Scientist: The target is an actinomycete GntR family transcriptional regulator, possibly just one domain: MRAARFEVMAELEGMAARLCARRIERESIERLEDTLRACERYATAGDADGYYYANADFHGVVSEACGNEYLRQQAHALKRALQPYRRLQLRVPDRMRRSLAEHRAIADAIVAGDAEAAENAARDHVLVQVKEFSQLVRTWRHLTDSARDAG

The starting design is a 77-residue minibinder: ESAWERAAKELVAYLNALAGNGKGFSKDELIEIIEFERESFRQELAEAIRDGDEEGISDFRSYVKNGDVSIAYVRSQ

The two are predicted to dock like this:
Amino acid sequence: MRAARFEVMAELEGMAARLCARRIERESIERLEDTLRACERYATAGDADGYYYANADFHGVVSEACGNEYLRQQAHALKRALQPYRRLQLRVPDRMRRSLAEHRAIADAIVAGDAEAAENAARDHVLVQVKEFSQLVRTWRHLTDSARDAG
Amino acid sequence: ESAWERAAKELVAYLNALAGNGKGFSKDELIEIIEFERESFRQELAEAIRDGDEEGISDFRSYVKNGDVSIAYVRSQ
Repeated sequence: MRAARFEVMAELEGMAARLCARRIERESIERLEDTLRACERYATAGDADGYYYANADFHGVVSEACGNEYLRQQAHALKRALQPYRRLQLRVPDRMRRSLAEHRAIADAIVAGDAEAAENAARDHVLVQVKEFSQLVRTWRHLTDSARDAG
Repeated sequence: ESAWERAAKELVAYLNALAGNGKGFSKDELIEIIEFERESFRQELAEAIRDGDEEGISDFRSYVKNGDVSIAYVRSQ
């Protein structure tokens, strides 16, 4: 039930960002900004592989700074289960640029201490992935149904 | 070529168009993506069998079959 896992992941990432906005310290803010600069460099260069690792670093800082180890572990397990889709999305046109904007919104809310905005931004960031996944599944089903009907 | 072989080619073309770079995905990347989704359909098929969902059984078997044919197609390239 992959859609159900995305829904749960969206809520866990939202909660992690909310807690992070309340708990993050200056050193971790600096680390967060460093990961954003890396994301920007790779997005500008069109380097999807570099962006993937910089993206992982960004989310790692948020997850660590949220201060809830149980939540971090649960979110990590769901991310691993969804990894192929997360890599695929970075190759979709404009996805790296849109992803960078989404990361900036999350980081800005965290730095401002705006827990509700951080939660909403992180949840919405995950739900974009649900949209891309749904398109793939619909295409797969359509092509399959056409083959079945043809014979 | 069969309707299933044609569907496999179109699925692979769709995936390669998603790459957005004019080159597509590598063989290994295509197989990884297809295997991941095929395994999800296999899990749904097992659930449909447990539930006696006849329409679901028929659908999910067919989705798995498209995955099988698509992987064979990619490997043949």

How does it sit?

Colleague: All structures and binding changes here are computational predictions, not observations. Binder helix 1 lies along the target helix running from L136 to R148. Helix 2 contacts target R2, P84, Y85, L88, R91 and W140, while helix 3 meets target W140, R141, T144 and R148.

Scientist: What does I33F do?

Colleague: Predicted binding is essentially unchanged, so the start remains the running best. In helix 2, isoleucine touches target L88. The larger ring also reaches Y85 and L136, without evident benefit.

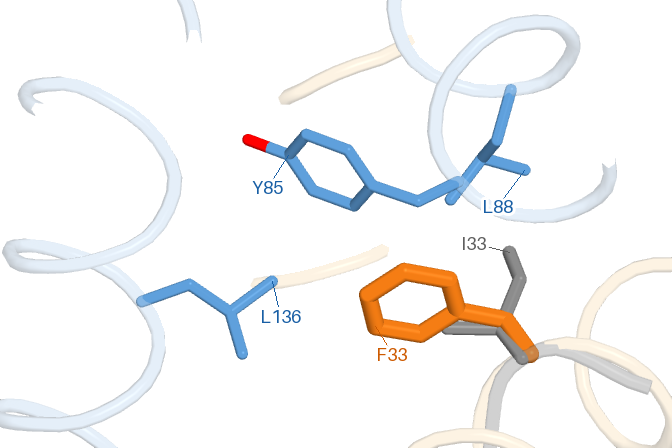
I33F beside target Y85, L88 and L136, with the old side chain gray, the new orange and target residues blue. The close-ups each come from a single predicted structure, whose polar contacts are dashed; the description keeps to bonds found in a majority of the models.

Scientist: And N21Q/E37I/S40P?

Colleague: The predicted effect is neutral, and nothing carries forward. Loop residue 21 has no stable contact either way. Helix 2 gives up a salt bridge and hydrogen bond to target R2, while I37 adds packing against target L136. These changes may cancel.

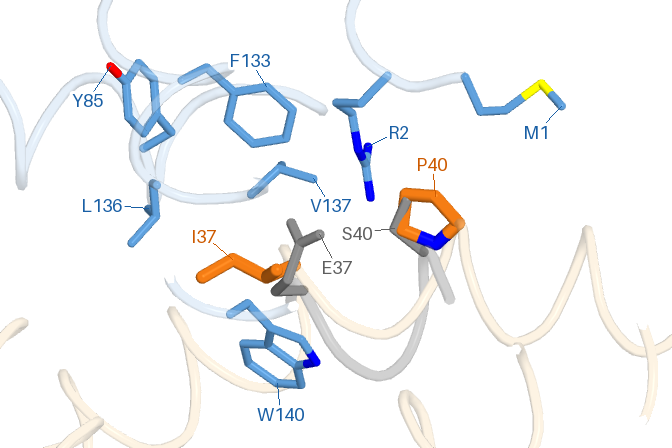
E37I and S40P near target R2, L136 and W140.

Scientist: What about Y14K/G67A?

Colleague: That is predicted to impair binding. In helix 1, tyrosine covers target L136 and T139, but lysine keeps only T139, plausibly a poorer cover for a greasy patch. Residue 67 just grazes target W140 either way.

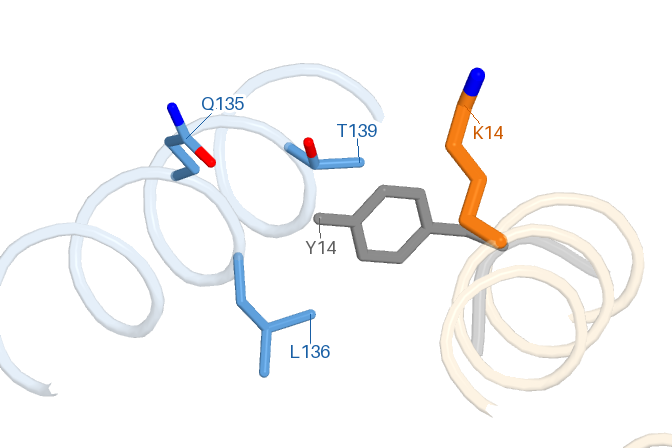
Y14K beside target Q135, L136 and T139.

Scientist: How does A3S/Y14M/Y63V fare?

Colleague: The predicted effect is negative. S3 adds a hydrogen bond to target A147's backbone, and M14 and helix 3's V63 keep the tyrosines' partners. The contacts don't explain the loss, though the broad rings may fit better.

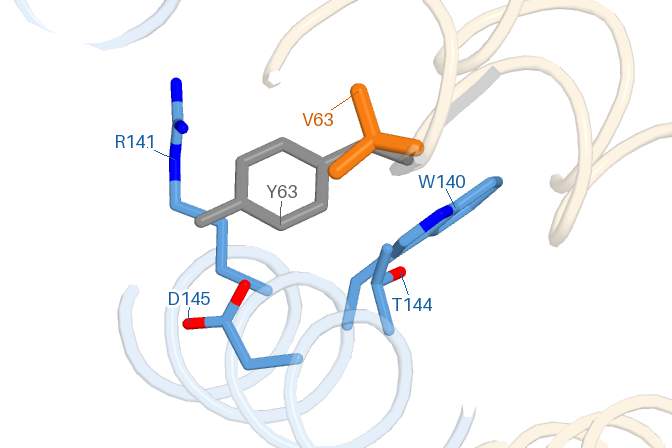
Y63V beside target W140, R141 and T144.

Scientist: And A7P/L18G/G20A?

Colleague: It is predicted to impair binding. P7 keeps target L143 and gains A147, which binder A3 loses. Residues 18 and 20 shed faint contacts around target P93. Proline and glycine may both destabilize helix 1.

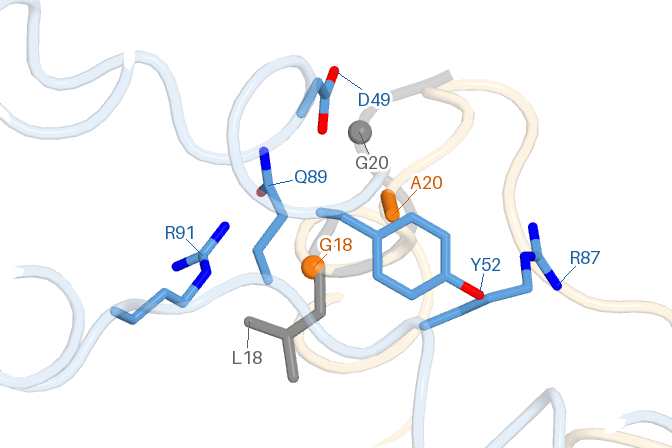
G20A and L18G near target R87, Q89 and R91, with the old binder overlaid on the new pose.

Scientist: What happens with W4F/L11F/A19D?

Colleague: This is predicted to improve binding and becomes the running best. In helix 1, F4 keeps tryptophan's partners, target T144, A147 and R148, while F11 adds L136 to leucine's W140 and L143. In the loop, D19 turns a glancing contact with target R91 into a salt bridge, and the backbones of binder G20 and G24 hydrogen-bond to that residue. Better hydrophobic filling and loop anchoring could both contribute.

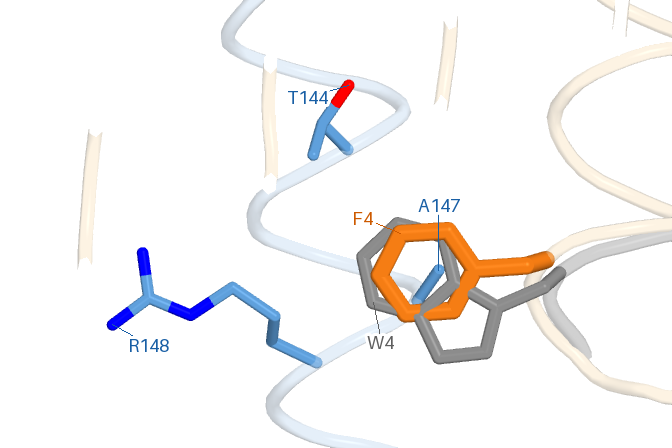
W4F beside target T144, A147 and R148.

Scientist: From there, L18F/F41S/S62E?

Colleague: The predicted effect is strongly negative. F18 settles against target V92, but helix 2's residue 41 no longer covers W140, and helix 3's residue 62 loses its hydrogen bond to R148. Uncovering the target's tryptophan is a plausible cost.

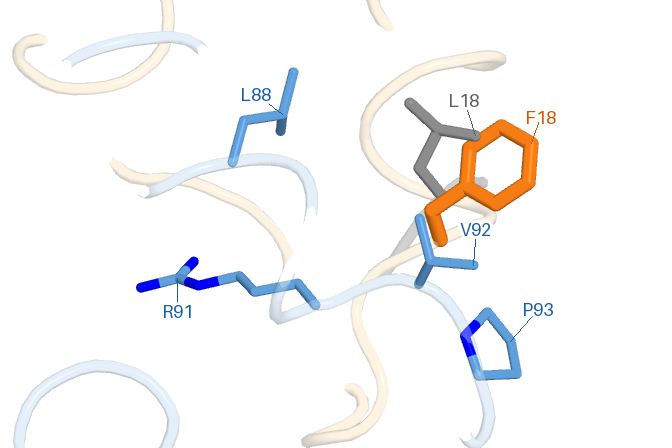
L18F near target L88, R91, V92 and P93.

Scientist: What does E37M/Y63Q give?

Colleague: A positive predicted effect, and both mutations join the running best. Glutamate 37 sits against target F133 and W140; methionine also reaches L136 and V137, and seems better suited to this nonpolar patch. Q63 replaces tyrosine's hydrogen bonds to target W140 and D145 with side-chain bonds to W140 and T144. Binder D59 also pairs with target R141. The mutations' shares can't be separated.

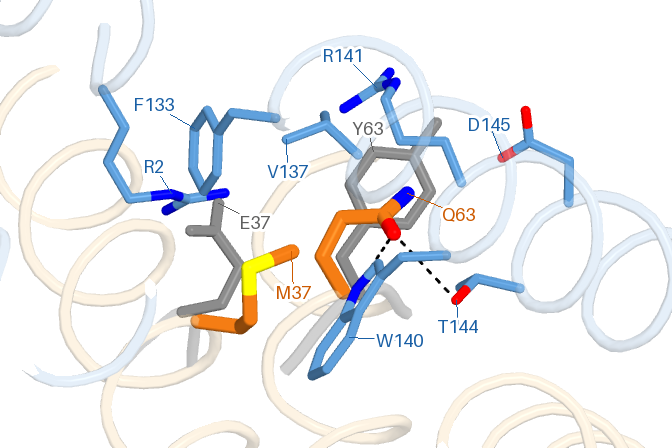
Y63Q and E37M among target F133, V137, W140, R141 and T144.

Scientist: And F4K/F41L/D59L?

Colleague: That is predicted to impair binding severely. K4 replaces the ring's packing with a positive charge near target R148. L41 hardly reaches target W140, and helix 3's L59 forfeits the salt bridge to R141. Any of these could hurt.

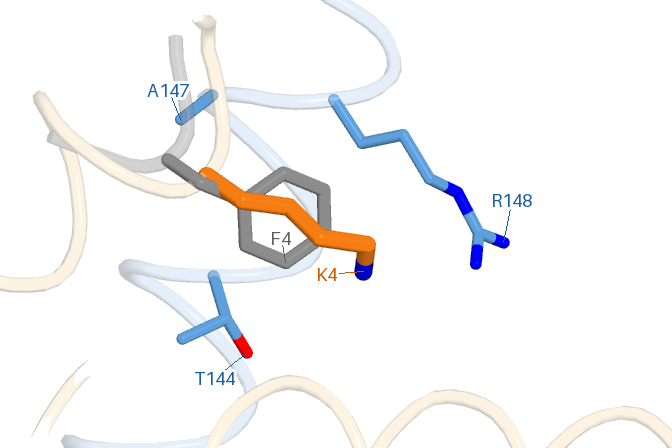
F4K near target T144, A147 and R148.

Scientist: How about F60Y/S62W?

Colleague: The predicted effect is negative. Residue 60 stays marginal. Unlike the lightly touching serine, W62 rests on target R148 and hydrogen-bonds to T144's backbone. However, binder F4 loses both those partners and Q63 loses its T144 packing, which suggests crowding.

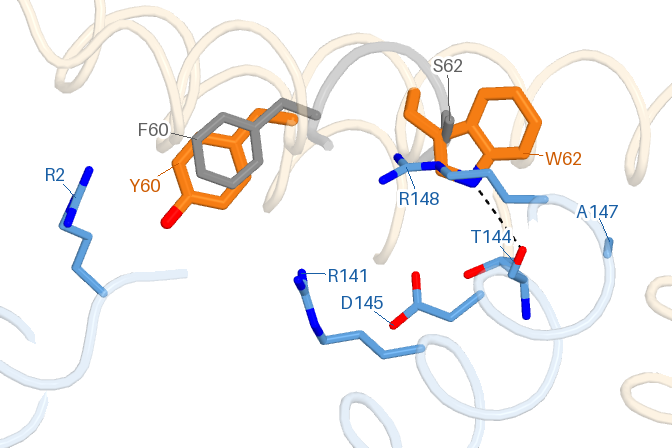
S62W and F60Y near target R141, T144 and R148.

Scientist: And L18I/E44Y?

Colleague: The pair is predicted to impair binding greatly. I18 brushes less of the target than leucine, and binder G24 loses its hydrogen bond to target R91. Helix 2's residue 44 touches target M1 either way. The branched isoleucine might disturb the neighboring loop, but the contacts hardly explain so large a drop.

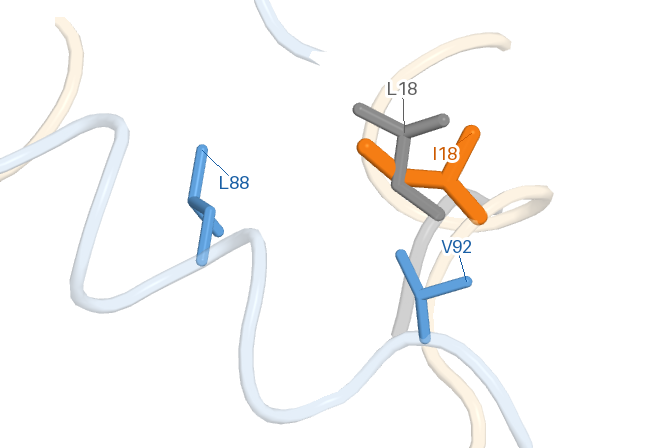
L18I near target L88 and V92.

Scientist: What does Q63D do alone?

Colleague: Its predicted effect is strongly negative. Aspartate gains a salt bridge to target R141 but loses glutamine's hydrogen bonds to W140 and T144. It is probably too short to make them, and the charge pair doesn't compensate.

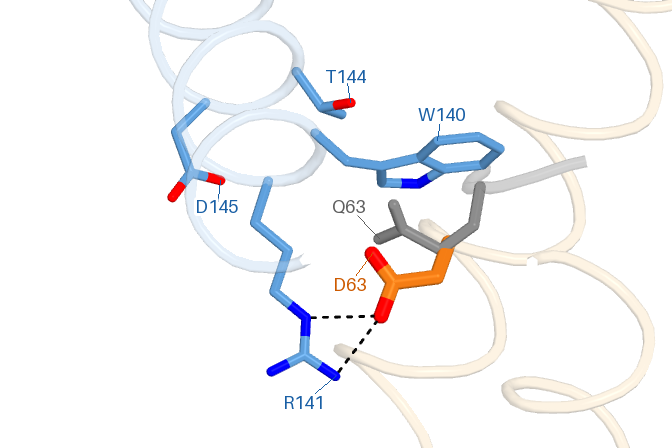
Q63D beside target W140, R141, T144 and D145.

Scientist: What about N21W/E32K/S58N?

Colleague: They are predicted to impair binding sharply. Loop residue 21 goes from grazing target R91 to contacting G46 and M96. Helix 2's residue 32 largely withdraws from target P84, and helix 3's residue 58 stays peripheral. Loop strain or the charge reversal might matter, but the cause is unclear.

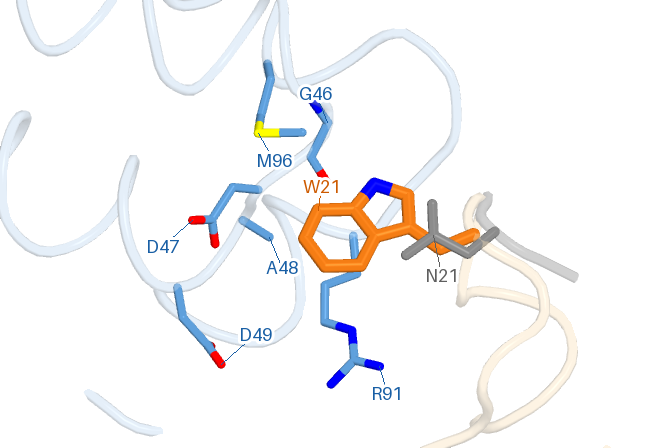
N21W near target G46, R91 and M96.

Scientist: And A3H/Y14A?

Colleague: The predicted effect is strongly negative. Binder A3 and Y14 normally rest on target A147 and on L136 and T139, respectively. The variant can't be placed reliably, so its contacts are unknown. Every trial replacing Y14 so far fares worse, though always with other mutations present.

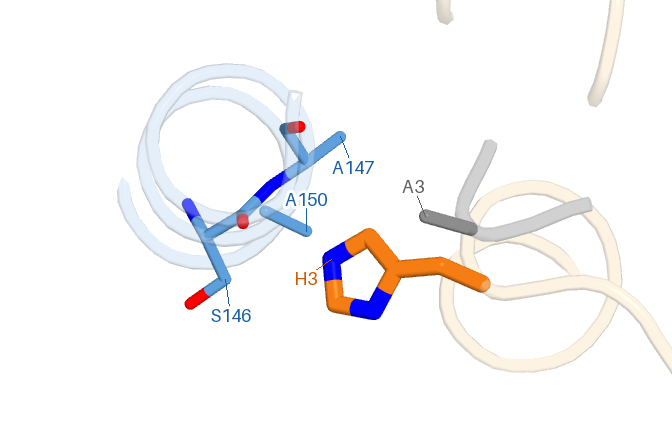
A3H near target S146, A147 and A150.

Scientist: How does E29S fare?

Colleague: It is predicted to impair binding. Helix 2's glutamate forms a salt bridge with target R91, which the short, neutral serine scarcely reaches. With no other mutation involved, that charge pair is the likely explanation.

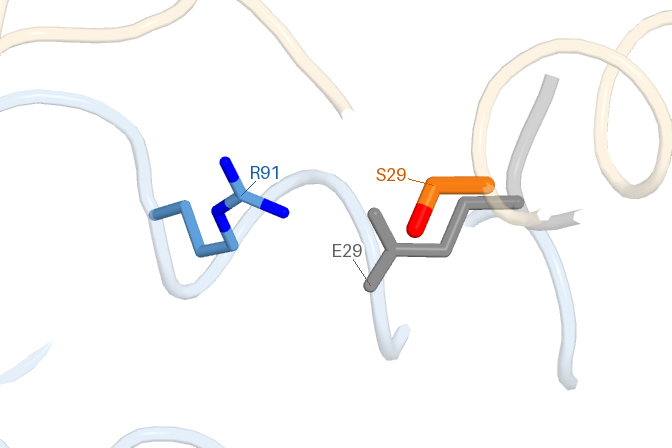
E29S beside target R91.

Scientist: And M37Y?

Colleague: The predicted effect is negative, and large. Tyrosine keeps methionine's partners, target F133, L136, V137 and W140, while binder I33 loses target P84. The contacts explain little, but a rigid ring with a hydroxyl may fit poorly where a flexible nonpolar chain adapts.

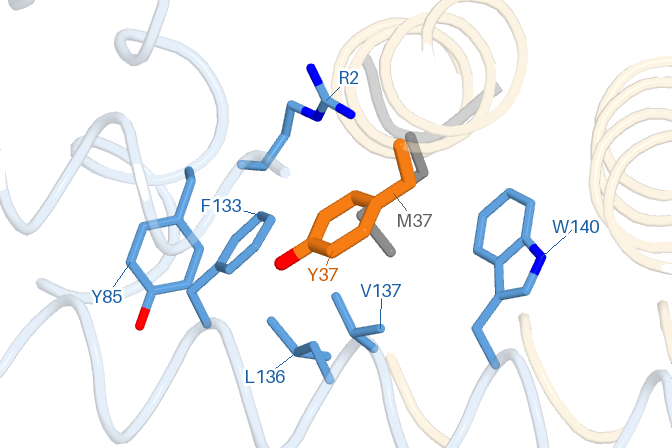
M37Y among target F133, L136, V137 and W140.

Scientist: What does I33F do on the current running best?

Colleague: Here it is predicted to improve binding, and it carries forward. Phenylalanine keeps isoleucine's contacts with target P84, Y85 and L88 and adds L136. Binder F11 and M37 now also touch that leucine, so the ring may complete a hydrophobic cluster that was unavailable when this mutation proved neutral.

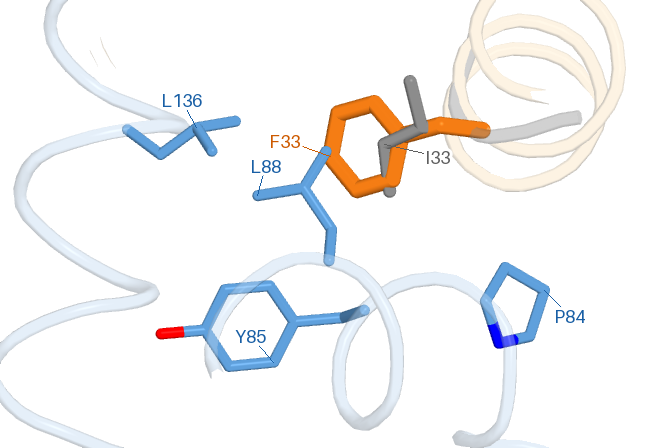
I33F among target P84, Y85, L88 and L136.

Scientist: And L15Y/Q63L/N66Q?

Colleague: That is predicted to impair binding heavily. Helix 1's Y15 makes firmer contact than leucine, with target P93 and L136, but binder M37 loses L136. In helix 3, L63 retains only a backbone hydrogen bond to target W140, and both it and Q66 lose their bonds to T144. Packing apparently doesn't replace those polar links.

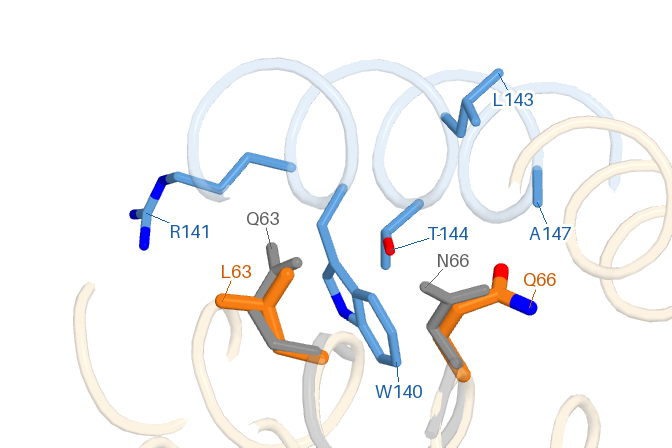
Q63L and N66Q near target W140, R141 and T144, with the old binder overlaid on the new pose.

Scientist: What about F33A/E44Y/Q63H?

Colleague: The predicted effect is negative. A33 keeps only target L88. Y44 leaves target M1 for R80, Q83 and P84, and H63 hydrogen-bonds to R141 instead of T144 while keeping W140. The binder shifts, and its D19 and G20 lose their bonds to target R91. The new contacts seem not to offset these losses.

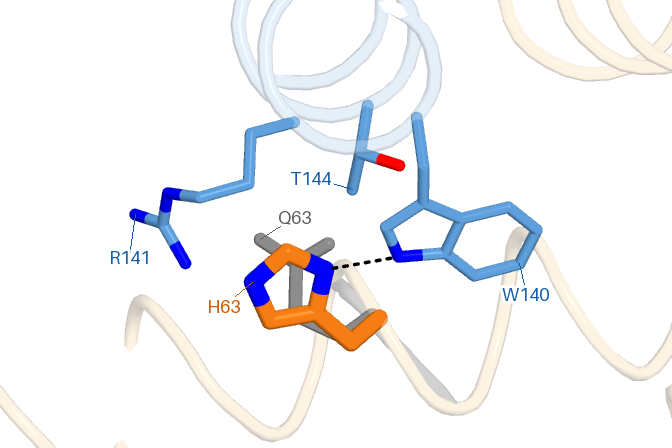
Q63H near target W140, R141 and T144, with the old binder overlaid on the new pose.

Scientist: Which design is best overall?

Colleague: The one carrying W4F/L11F/A19D/I33F/E37M/Y63Q, which has a confidently modelled interface and is predicted to bind far better than the start: ESAFERAAKEFVAYLNALDGNGKGFSKDELIEFIEFMRESFRQELAEAIRDGDEEGISDFRSQVKNGDVSIAYVRSQ

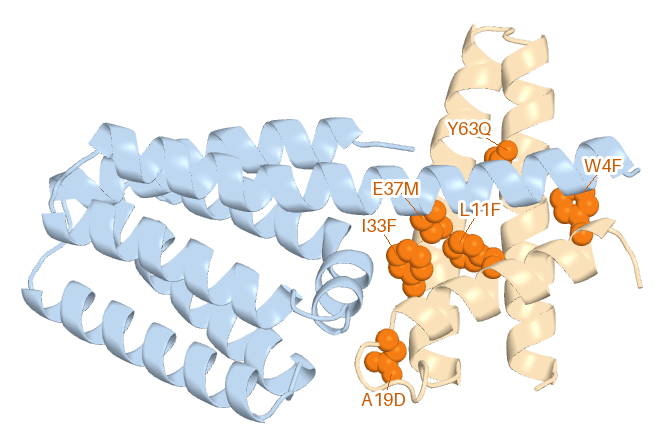
The final complex, with the target pale blue, the binder pale orange and side chains that differ from the start as orange spheres.

Scientist: So what does this target want?

Colleague: The predictions favor a hydrophobic core around target L88, F133, L136 and W140, supplied by phenylalanines at binder positions 11, 33 and 41 and a flexible methionine at 37. Aromatic F4 and Y14 flank it along helix 1. Around that core, they favor acidic residues at binder 19 and 29 for target R91, and at 59 for R141 and R148. Binder Q63 and N66 provide neutral hydrogen bonding to target T144, with Q63 also bonding to W140.

The clearest things to avoid are tyrosine at 37, aspartate at 63 and losing the acid at 29, since each is predicted to impair binding alone. Combined mutations also caution against shrinking the aromatics, putting lysine near target R148, adding bulk at 62, or placing proline or glycine in helix 1.